# A nanobody against a Pseudomonadota lipoprotein

The target is a lipoprotein from Pseudomonadota, or possibly one domain of it.

Target sequence: MDQKNQLILLAEQATEDLFRWSRFVAHTEFLWQDITLVTDADAWQRQWFELEIVNGLALSEWEEDGRPNDWSARWREGYQQEAVELVNELLGLLGATTFQIH

Starting nanobody, numbered sequentially along the chain: QVQLVESGGGLVQAGGSLRLSCAASGSFTSKDAMGWYRQAPGKQRDFLAVIFHDGRIYYADSVKGRFTISRDNAKNTAYLQMNSLKVEDTAVYYCAARGYGLGGRRYWGQGTQVTVSS

The two are predicted to dock like this:
């Protein structure tokens, strides 16, 4: 499985709950350093910050809720729609540089 | 549902300082994150800084050390102190808010012009 397809799968899983989101945001922070994945590093970093802001807001609320082991219902109600929109915009930055046909 | 009004923009000489304010009203709460972006002519809107209710702050590298974000939760107001201004800082500055518990939905102010002259 090429790295772009693997990242898309991880992104789909990342929107399911806060912990997967946090791991995905951390995983993707410096992917712009690989020019075979990301050709517009500035655009990647601008969009990545939007994902990190959602991560920070959700983590703050989760901590104030007492750090419950299962926060999935609250994530789905309060954060999931925005997370999906943001990650799709981030993934849109991969398309031109990671695909080669021989 | 959230209204954001920026103020404090204007013309300033290079090396000077400005303090921007963003007053929030409507369904805004002290737990919402507040931030600043800017857009120079012909460029995309760039992230500058965000402050969370718990005091966490992030800065873009381009302004770190020169700009300081703060907030006054009693007034629902965020501030951007801009020091050592450069001509390159000329832009429309936008306040943004992200709704705590509302999926991080982002609301924008109308913007305030900052012009830095040499």
């Amino acid at each position: 499985m090429d790295q772009k397809n693997q990242l898309i799968l991880l992104a789909e899983q990342a929107t399911e709950d806060l912990f997967r989101w946090s791991r995905f945001v951390a995983h993707t922070e410096f992917l712009w350093q690989d020019i075979t994945l990301v050709t517009d590093a500035d655009a990647w970093q601008r969009q990545w910050f939007e994902l990190e802001i959602v991560n920070g807001l959700a983590l703050s609320e989760w901590e104030e809720d007492g750090r419950p082991n299962d926060w999935s219902a609250r994530w789905r109600e309060g954060y999931q729609q925005e997370a999906v929109e943001l990650v799709n915009e981030l993934l849109g930055l991969l398309g031109a540089t990671t695909f080669q046909i021989h | 549902q959230v209204q954001l009004v920026e103020s404090g923009g204007g013309l300033v000489q290079a090396g000077g300082s400005l303090r921007l304010s963003c007053a929030a009203s409507g369904s805004f709460t002290s737990k919402d994150a507040m931030g600043w972006y800017r857009q120079a002519p012909g460029k995309q809107r760039d992230f500058l800084a965000v402050i969370f209710h718990d005091g966490r702050i992030y800065y873009a590298d381009s302004v770190k050390g020169r700009f300081t974000i703060s907030r006054d939760n009693a007034k629902n107001t965020a501030y951007l102190q801009m020091n050592s201004l450069k001509v390159e800082d000329t832009a429309v500055y936008y306040c943004a808010a992200r709704g705590y518990g509302l999926g991080g939905r982002r609301y924008w102010g109308q913007g305030t012009q900052v012009t830095v002259s040499s």

All structures and effects here come from computed predictions and comparisons between them, not from measurement.

## CDR2 and its neighboring loops

Step 1 combines R56S and Y100M. Binder R56 lies against target G56 and hydrogen-bonds to its backbone and to S60, while Y100 rests on target E61 and hydrogen-bonds to E64. Predicted binding is greatly reduced. No reliable binding mode emerges, and the cost cannot be divided between the mutations.

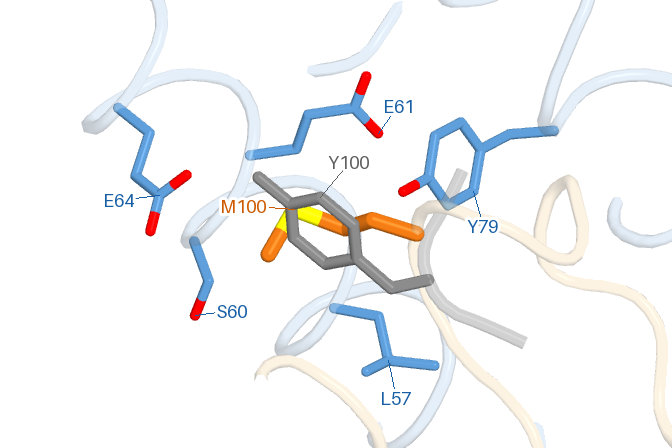
Y100M near target E61 and E64, with the old side chain gray, the new one orange and target residues blue. Here and below, any dashes link polar atoms that lie close in one sampled model; the text counts only contacts that most of the models share.

Step 2 makes H53S and G101N. Binder H53 hydrogen-bonds to target E64, and the G101 backbone to target R74 and Y79. Predicted binding is improved, and this design becomes the incumbent, the best so far. The new residues only graze target E64 and R74, but binder V50 now meets target I53, and R98 meets target V54. This nonpolar contact may outweigh the lost hydrogen bonds.

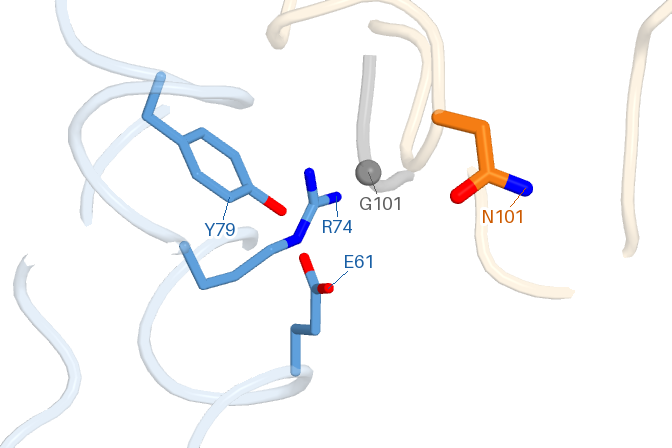
G101N beside target E61, R74 and Y79.

Step 3 brings V50L, F52Y, D54Y and R98P. Binder V50 touches target I53, F52 covers target I53, G56 and L57, and D54 hydrogen-bonds to target S60. R98 forms salt bridges with target E50 and E82 and lies along I53 and V54. The result is sharply reduced predicted binding, with no dependable pose. Proline may distort the base of CDR3, though its effect is not isolated.

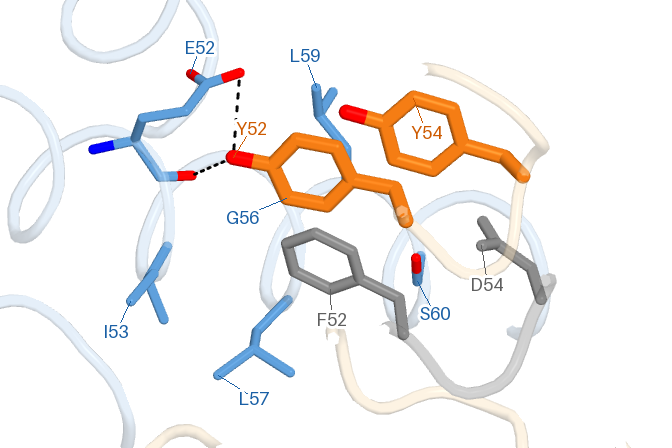
F52Y and D54Y facing target I53, G56, L57 and S60.

Step 4 introduces K31N, F52S, S53R and R106N. Binder K31 and R106 form salt bridges with target E64 and E50 respectively, F52 covers the nonpolar patch around target G56, and S53 grazes target E64. Predicted binding is greatly reduced, leaving the placement uncertain. Losing the ring and the flanking charge pairs together probably removes too much support.

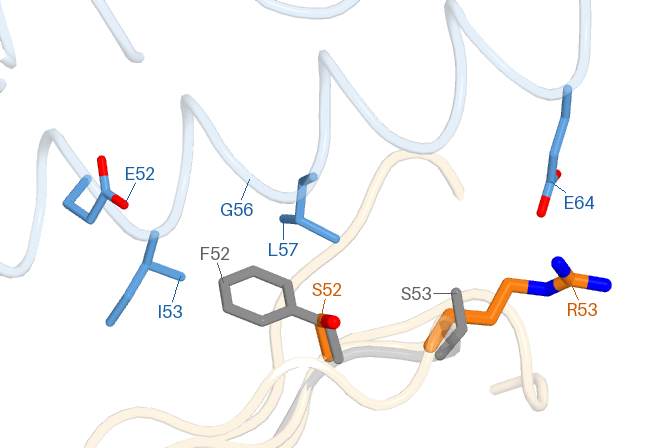
F52S and S53R laid onto the earlier pose, near target I53, L57 and E64.

In step 5 the mutations are A33R, S53T and R56I. Binder A33 lightly touches target I53 and L57, S53 grazes target E64, and R56 bonds to target G56 and S60. The variant shows much reduced predicted binding and no credible pose. Arginine may be too large for the space at 33, and isoleucine cannot supply side-chain hydrogen bonds.

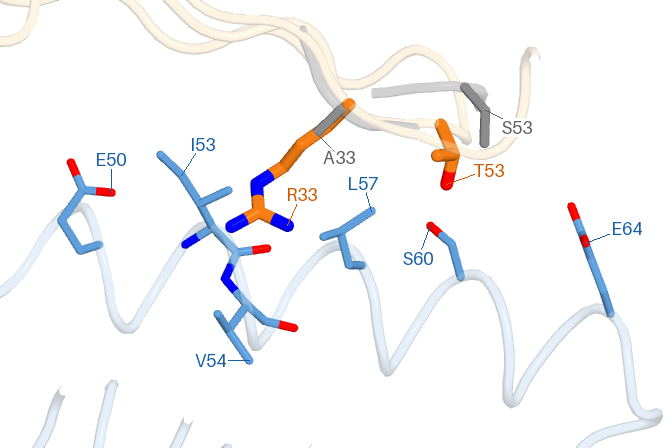
A33R and S53T laid onto the earlier pose, near target I53, L57 and E64.

Step 6 applies F52L, R98A and Y100K. These replace the ring over target G56, the salt bridges to target E50 and E82, and the tyrosine against target E61 and E64. Predicted binding is heavily reduced. No trustworthy complex is available to inspect, but shrinking both 52 and 98 plausibly uncovers target I53, which both touch in the incumbent.

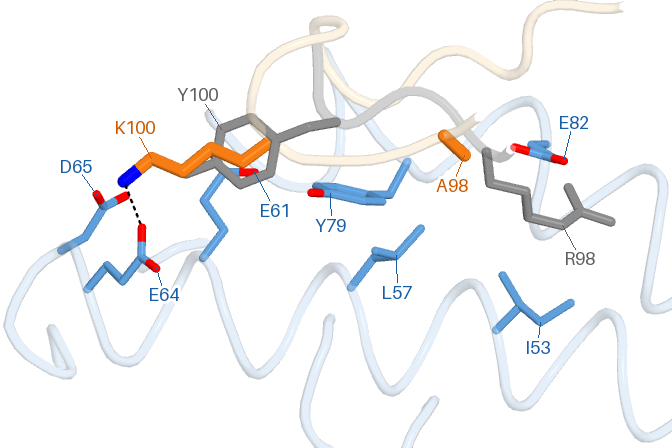
R98A and Y100K among target I53, L57, E61, E64 and E82.

## Around target F49, I53 and L57

Step 7 makes Y58L, Y100P and N101G. Binder Y58 lies against target E52 and hydrogen-bonds to it, Y100 engages target E61 and E64, and N101 brushes target R74. Predicted binding is improved, and all three mutations are carried forward.

Binder L58 now packs against target F49 and E52, and A60 joins it on F49. Binder K31 settles against target E64, and Q44 bonds to target R46. P100 and G101 make little contact, while binder Y37 and V50 release target E50 and I53. Better burial of target F49 may explain the gain, and tyrosine at 100 is evidently dispensable here.

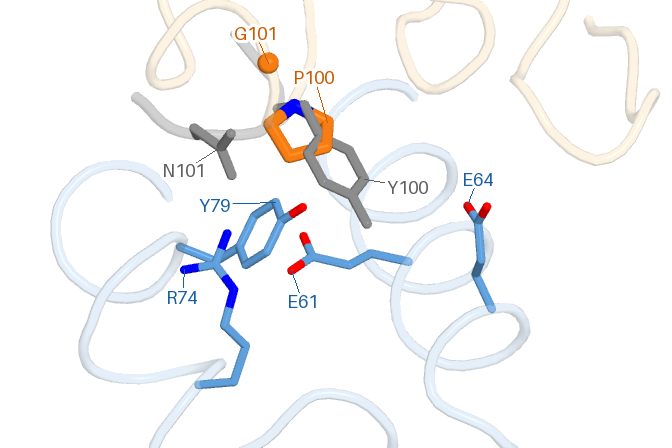
Y100P and N101G near target E61, E64, R74 and Y79.

Step 8 combines F52L, D54L, Y59R and R98T. Binder F52 occupies its patch, D54 bonds to target S60, Y59 skims target F49, and R98 now contacts target L57 and E82. Predicted binding is greatly reduced, and the pose is unresolved. As in step 6, lost packing at 52 and 98 is a possible cause.

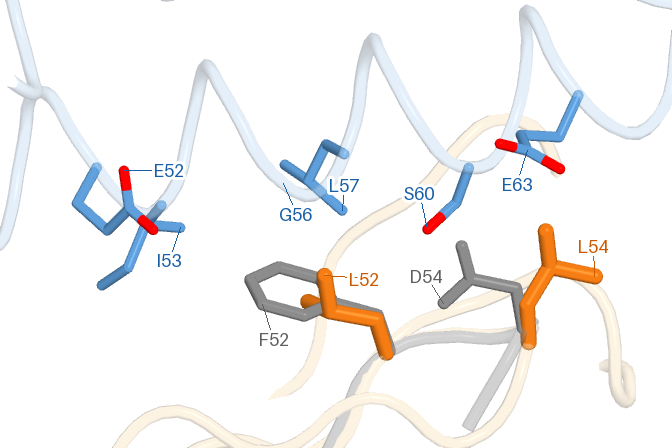
F52L and D54L laid onto the earlier pose, opposite target I53, G56, L57 and S60.

Step 9 tries F52Y, P100Y and R106G. Binder F52 sits over target G56, P100 grazes target E61, and R106 pairs with target E50. This set leaves predicted binding severely reduced, without a reliable pose. Since earlier incumbents carry Y100, suspicion falls more on the lost salt bridge, though the mutations are not separated.

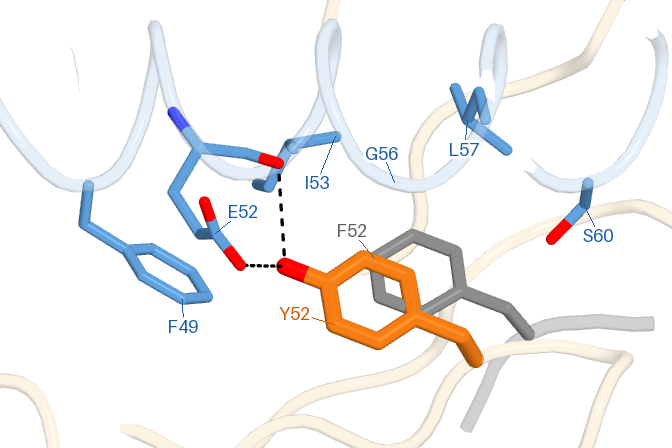
F52Y beside target E52, I53, G56 and L57.

Step 10 introduces T29S, R98H, G99R and R105L. Binder T29 and R105 have no lasting target contact, R98 lies on target L57 and pairs with E82, and G99 brushes target L57. Predicted binding is improved, giving a new incumbent.

H98 packs against target I53 and L57, R99 only skims L57, and S29 and L105 stay clear. Binder P100 also reaches target L57, and the G101 and G104 backbones hydrogen-bond to target Y79 and E82 respectively. A closer-fitting CDR3 seems to more than repay the lost salt bridge.

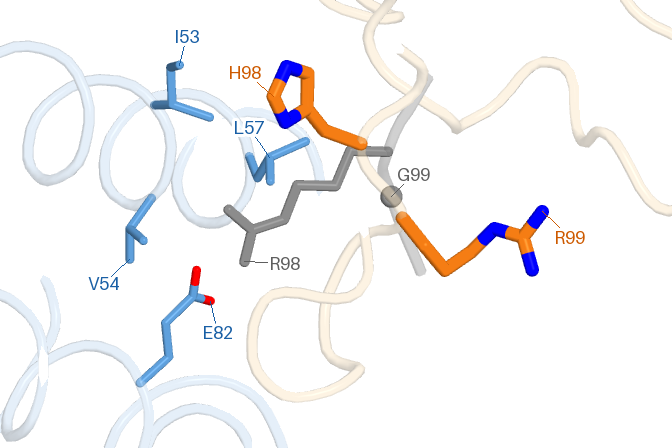
R98H and G99R near target I53, V54, L57 and E82.

Step 11 pairs F52N with R106K, altering the ring on target I53, G56 and L57 and the salt bridge to target E50. Predicted binding is greatly reduced, and no convincing pose remains. Lysine keeps the charge, so the small polar asparagine on a nonpolar patch is the likelier cause.

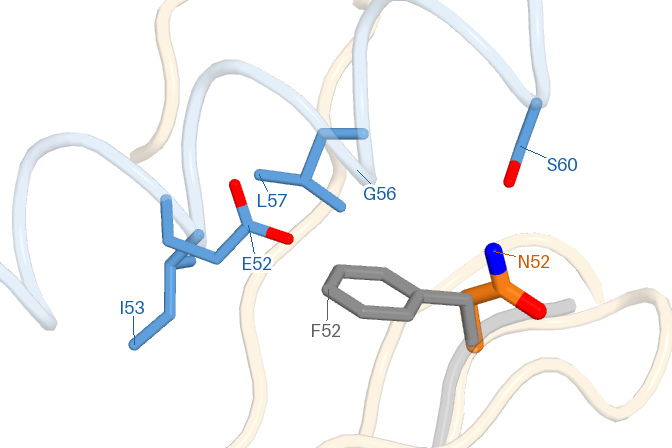
F52N laid onto the earlier pose, over target I53, G56 and L57.

## The CDR3 tip and the CDR2 edge

Step 12 makes R56L and L102F. Binder R56 bonds to target G56 and S60, and L102 grazes target G78. Predicted binding is strongly reduced. The nanobody docks differently, with L56 on target R46 and F102 just reaching target E29. The new hydrophobic groups may favor a competing arrangement.

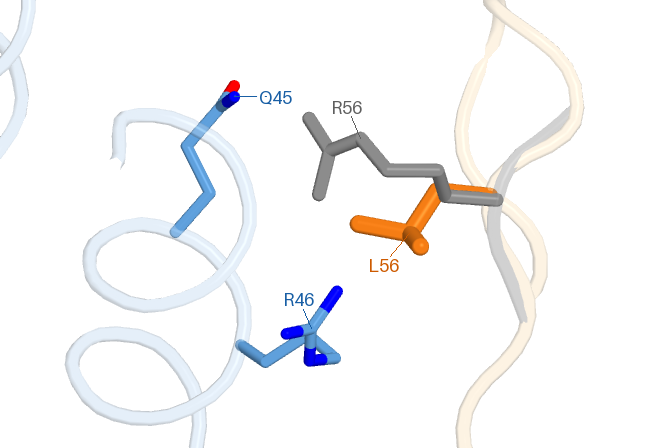
R56L near target Q45 and R46, with the old binder laid onto the new pose.

Step 13 tests G101W and G103L. The binder's G101 backbone bonds to target Y79, and G103 lightly touches target G78 and E82. Predicted binding is greatly reduced. W101 merely brushes target R74 and G78, L103 finds no stable partner, and H98 leaves target L57. Bulky side chains probably keep the loop from lying close.

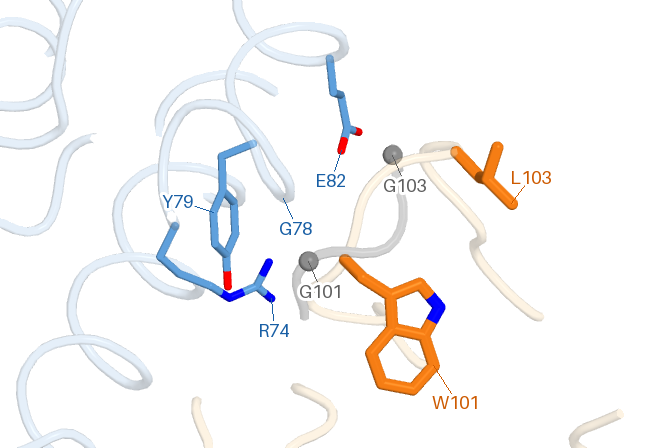
G101W and G103L beside target R74, G78, Y79 and E82.

Step 14 brings R56K and L58I, where binder R56 engages target G56 and S60, and L58 rests on target F49 and E52. Predicted binding is essentially unchanged, so the incumbent stays. I58 preserves the leucine's contacts, while K56 holds none steadily and F52 loses target I53. The arginine's hydrogen bonds thus appear expendable, perhaps provided a positive charge remains near this acidic surface.

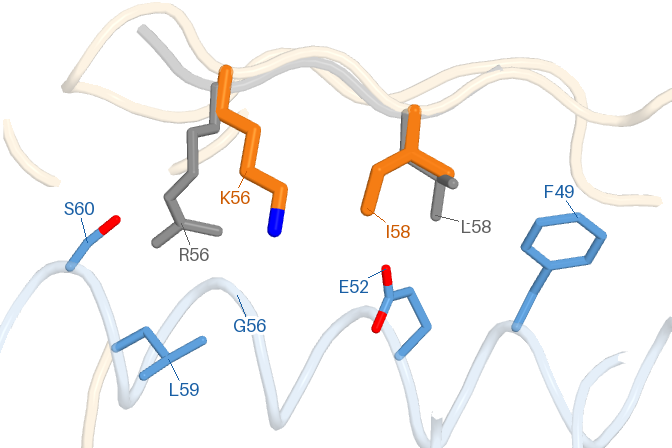
L58I and R56K along target F49, E52, G56 and S60.

Step 15 makes G101A and L102S, at the backbone bond to target Y79 and the light contact with target G78. Predicted binding is improved, and both are kept. A101 retains the hydrogen bond and adds packing against target G78 and Y79, S102 still grazes G78, and binder R56 gains target L59. A methyl group seems to fit where tryptophan does not, although the serine may also contribute.

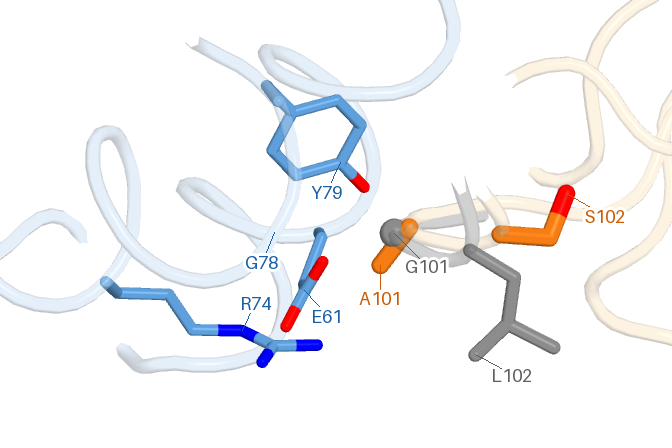
G101A and L102S next to target R74, G78 and Y79.

Step 16 combines D54N, H98N, R99S and G104D. Binder D54 bonds to target S60 near the like-charged E63, H98 covers target I53 and L57, R99 skims L57, and the G104 backbone bonds to target E82. Predicted binding is greatly reduced.

N54 adds a hydrogen bond to target E63, but the pose shifts and CDR3 loosens. N98 keeps only target L57, S99 and D104 lose contact, and P100 and A101 give up packing. Repulsion between D104 and target E82 may help to overwhelm any local gain.

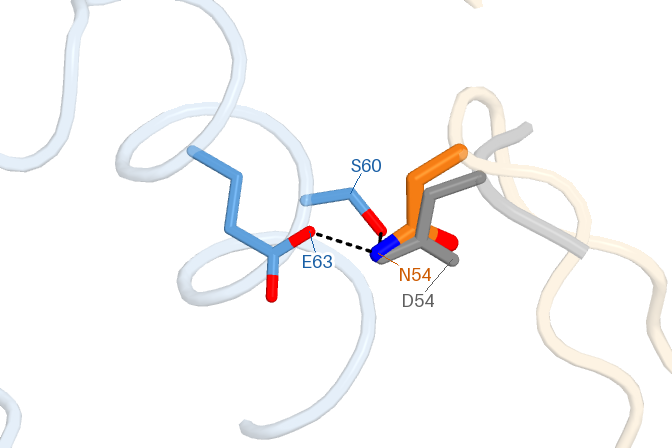
D54N with target S60 and E63.

Step 17 applies D54F and R99M, replacing the hydrogen-bond partner of target S60 and a slight contact with target L57. The outcome is much reduced predicted binding. F54 lies against target E64 instead of S60, and M99 still skims L57. The lost hydrogen bond may be responsible, as may the lost positive charge at 99.

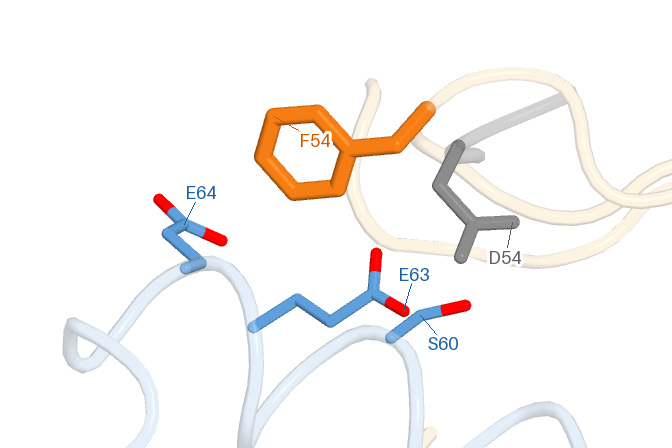
D54F near target S60, E63 and E64.

Step 18 introduces F52H, R56H and A101L. Binder F52 covers its usual patch, R56 now lies on target L59 and pairs with E63, and A101 fits against target G78 and Y79. Predicted binding is sharply reduced. In a shifted pose, H52 retains only target G56, H56 disengages, and L101 just brushes target R74. Weaker central packing and crowding at the tip are both plausible.

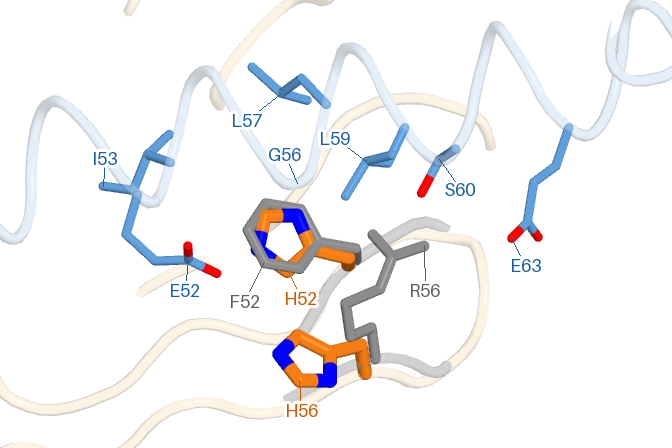
F52H and R56H facing target I53, G56, L57, L59 and E63.

Step 19 makes F52Y, L58R, A101N and G104K. Binder F52 covers target I53, G56 and L57, and L58 touches target W48, F49 and E52. A101 sits on target G78 and Y79, and G104 bonds to target E82. Predicted binding is about unchanged, and the incumbent is retained.

Y52 keeps the ring's packing and adds hydrogen bonds to target E52, while R58 forms salt bridges with target E29 and E52. N101 makes only glancing contacts and K104 none that last, so gains in CDR2 may offset losses in CDR3. F52Y alone is therefore an unlikely explanation for steps 3 and 9.

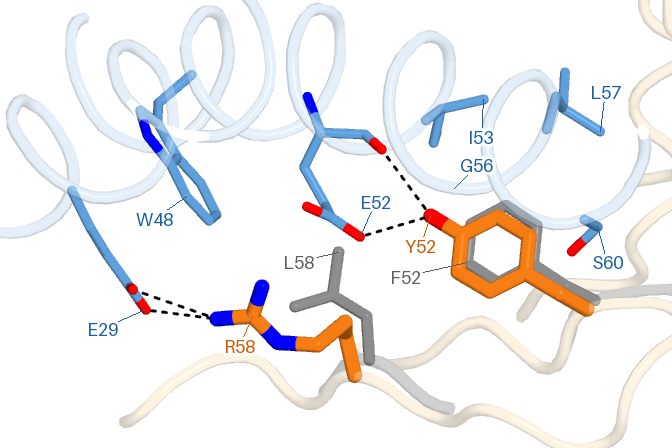
F52Y and L58R among target E29, W48, E52, I53 and L57.

## The whole interface

The best design is the incumbent from step 15, with predicted binding greatly improved over the start. It carries T29S, H53S, Y58L, R98H, G99R, Y100P, G101A, L102S and R105L.

Final sequence: QVQLVESGGGLVQAGGSLRLSCAASGSFSSKDAMGWYRQAPGKQRDFLAVIFSDGRILYADSVKGRFTISRDNAKNTAYLQMNSLKVEDTAVYYCAAHRPASGGLRYWGQGTQVTVSS

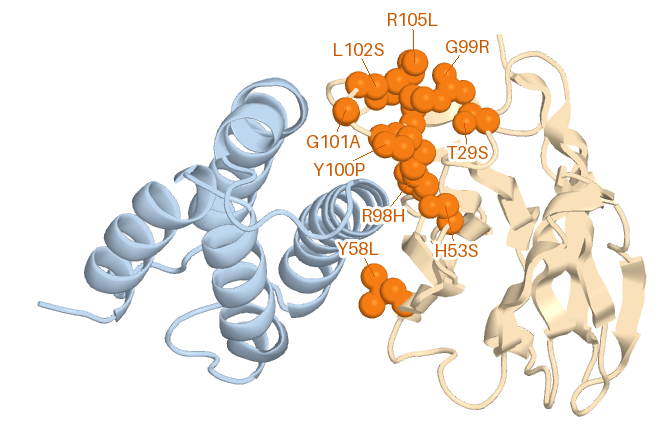
The final complex, with the target pale blue, the binder pale orange and side chains that differ from the start as orange spheres.

The predictions favor a binder that covers target I53, G56 and L57 with phenylalanine at 52, or possibly tyrosine, supported by H98 and P100. Beside this center, leucine or isoleucine at 58 joins binder F47 and A60 on target F49. At the CDR3 tip they favor small residues, with alanine at 101 against target G78 and Y79, and glycine at 104 offering its backbone to target E82.

Around the rim, the favored designs keep polar partners: binder K31 for target E64, R106 for target E50, Q44 and D46 for target R46, D54 for target S60, and arginine or lysine at 56. The changes to avoid are small or aliphatic residues and histidine at 52, hydrophobic residues at 54, uncharged ones at 56, and bulky ones at 101 and 103. Each of these preferences is inferred from mutations made in combination.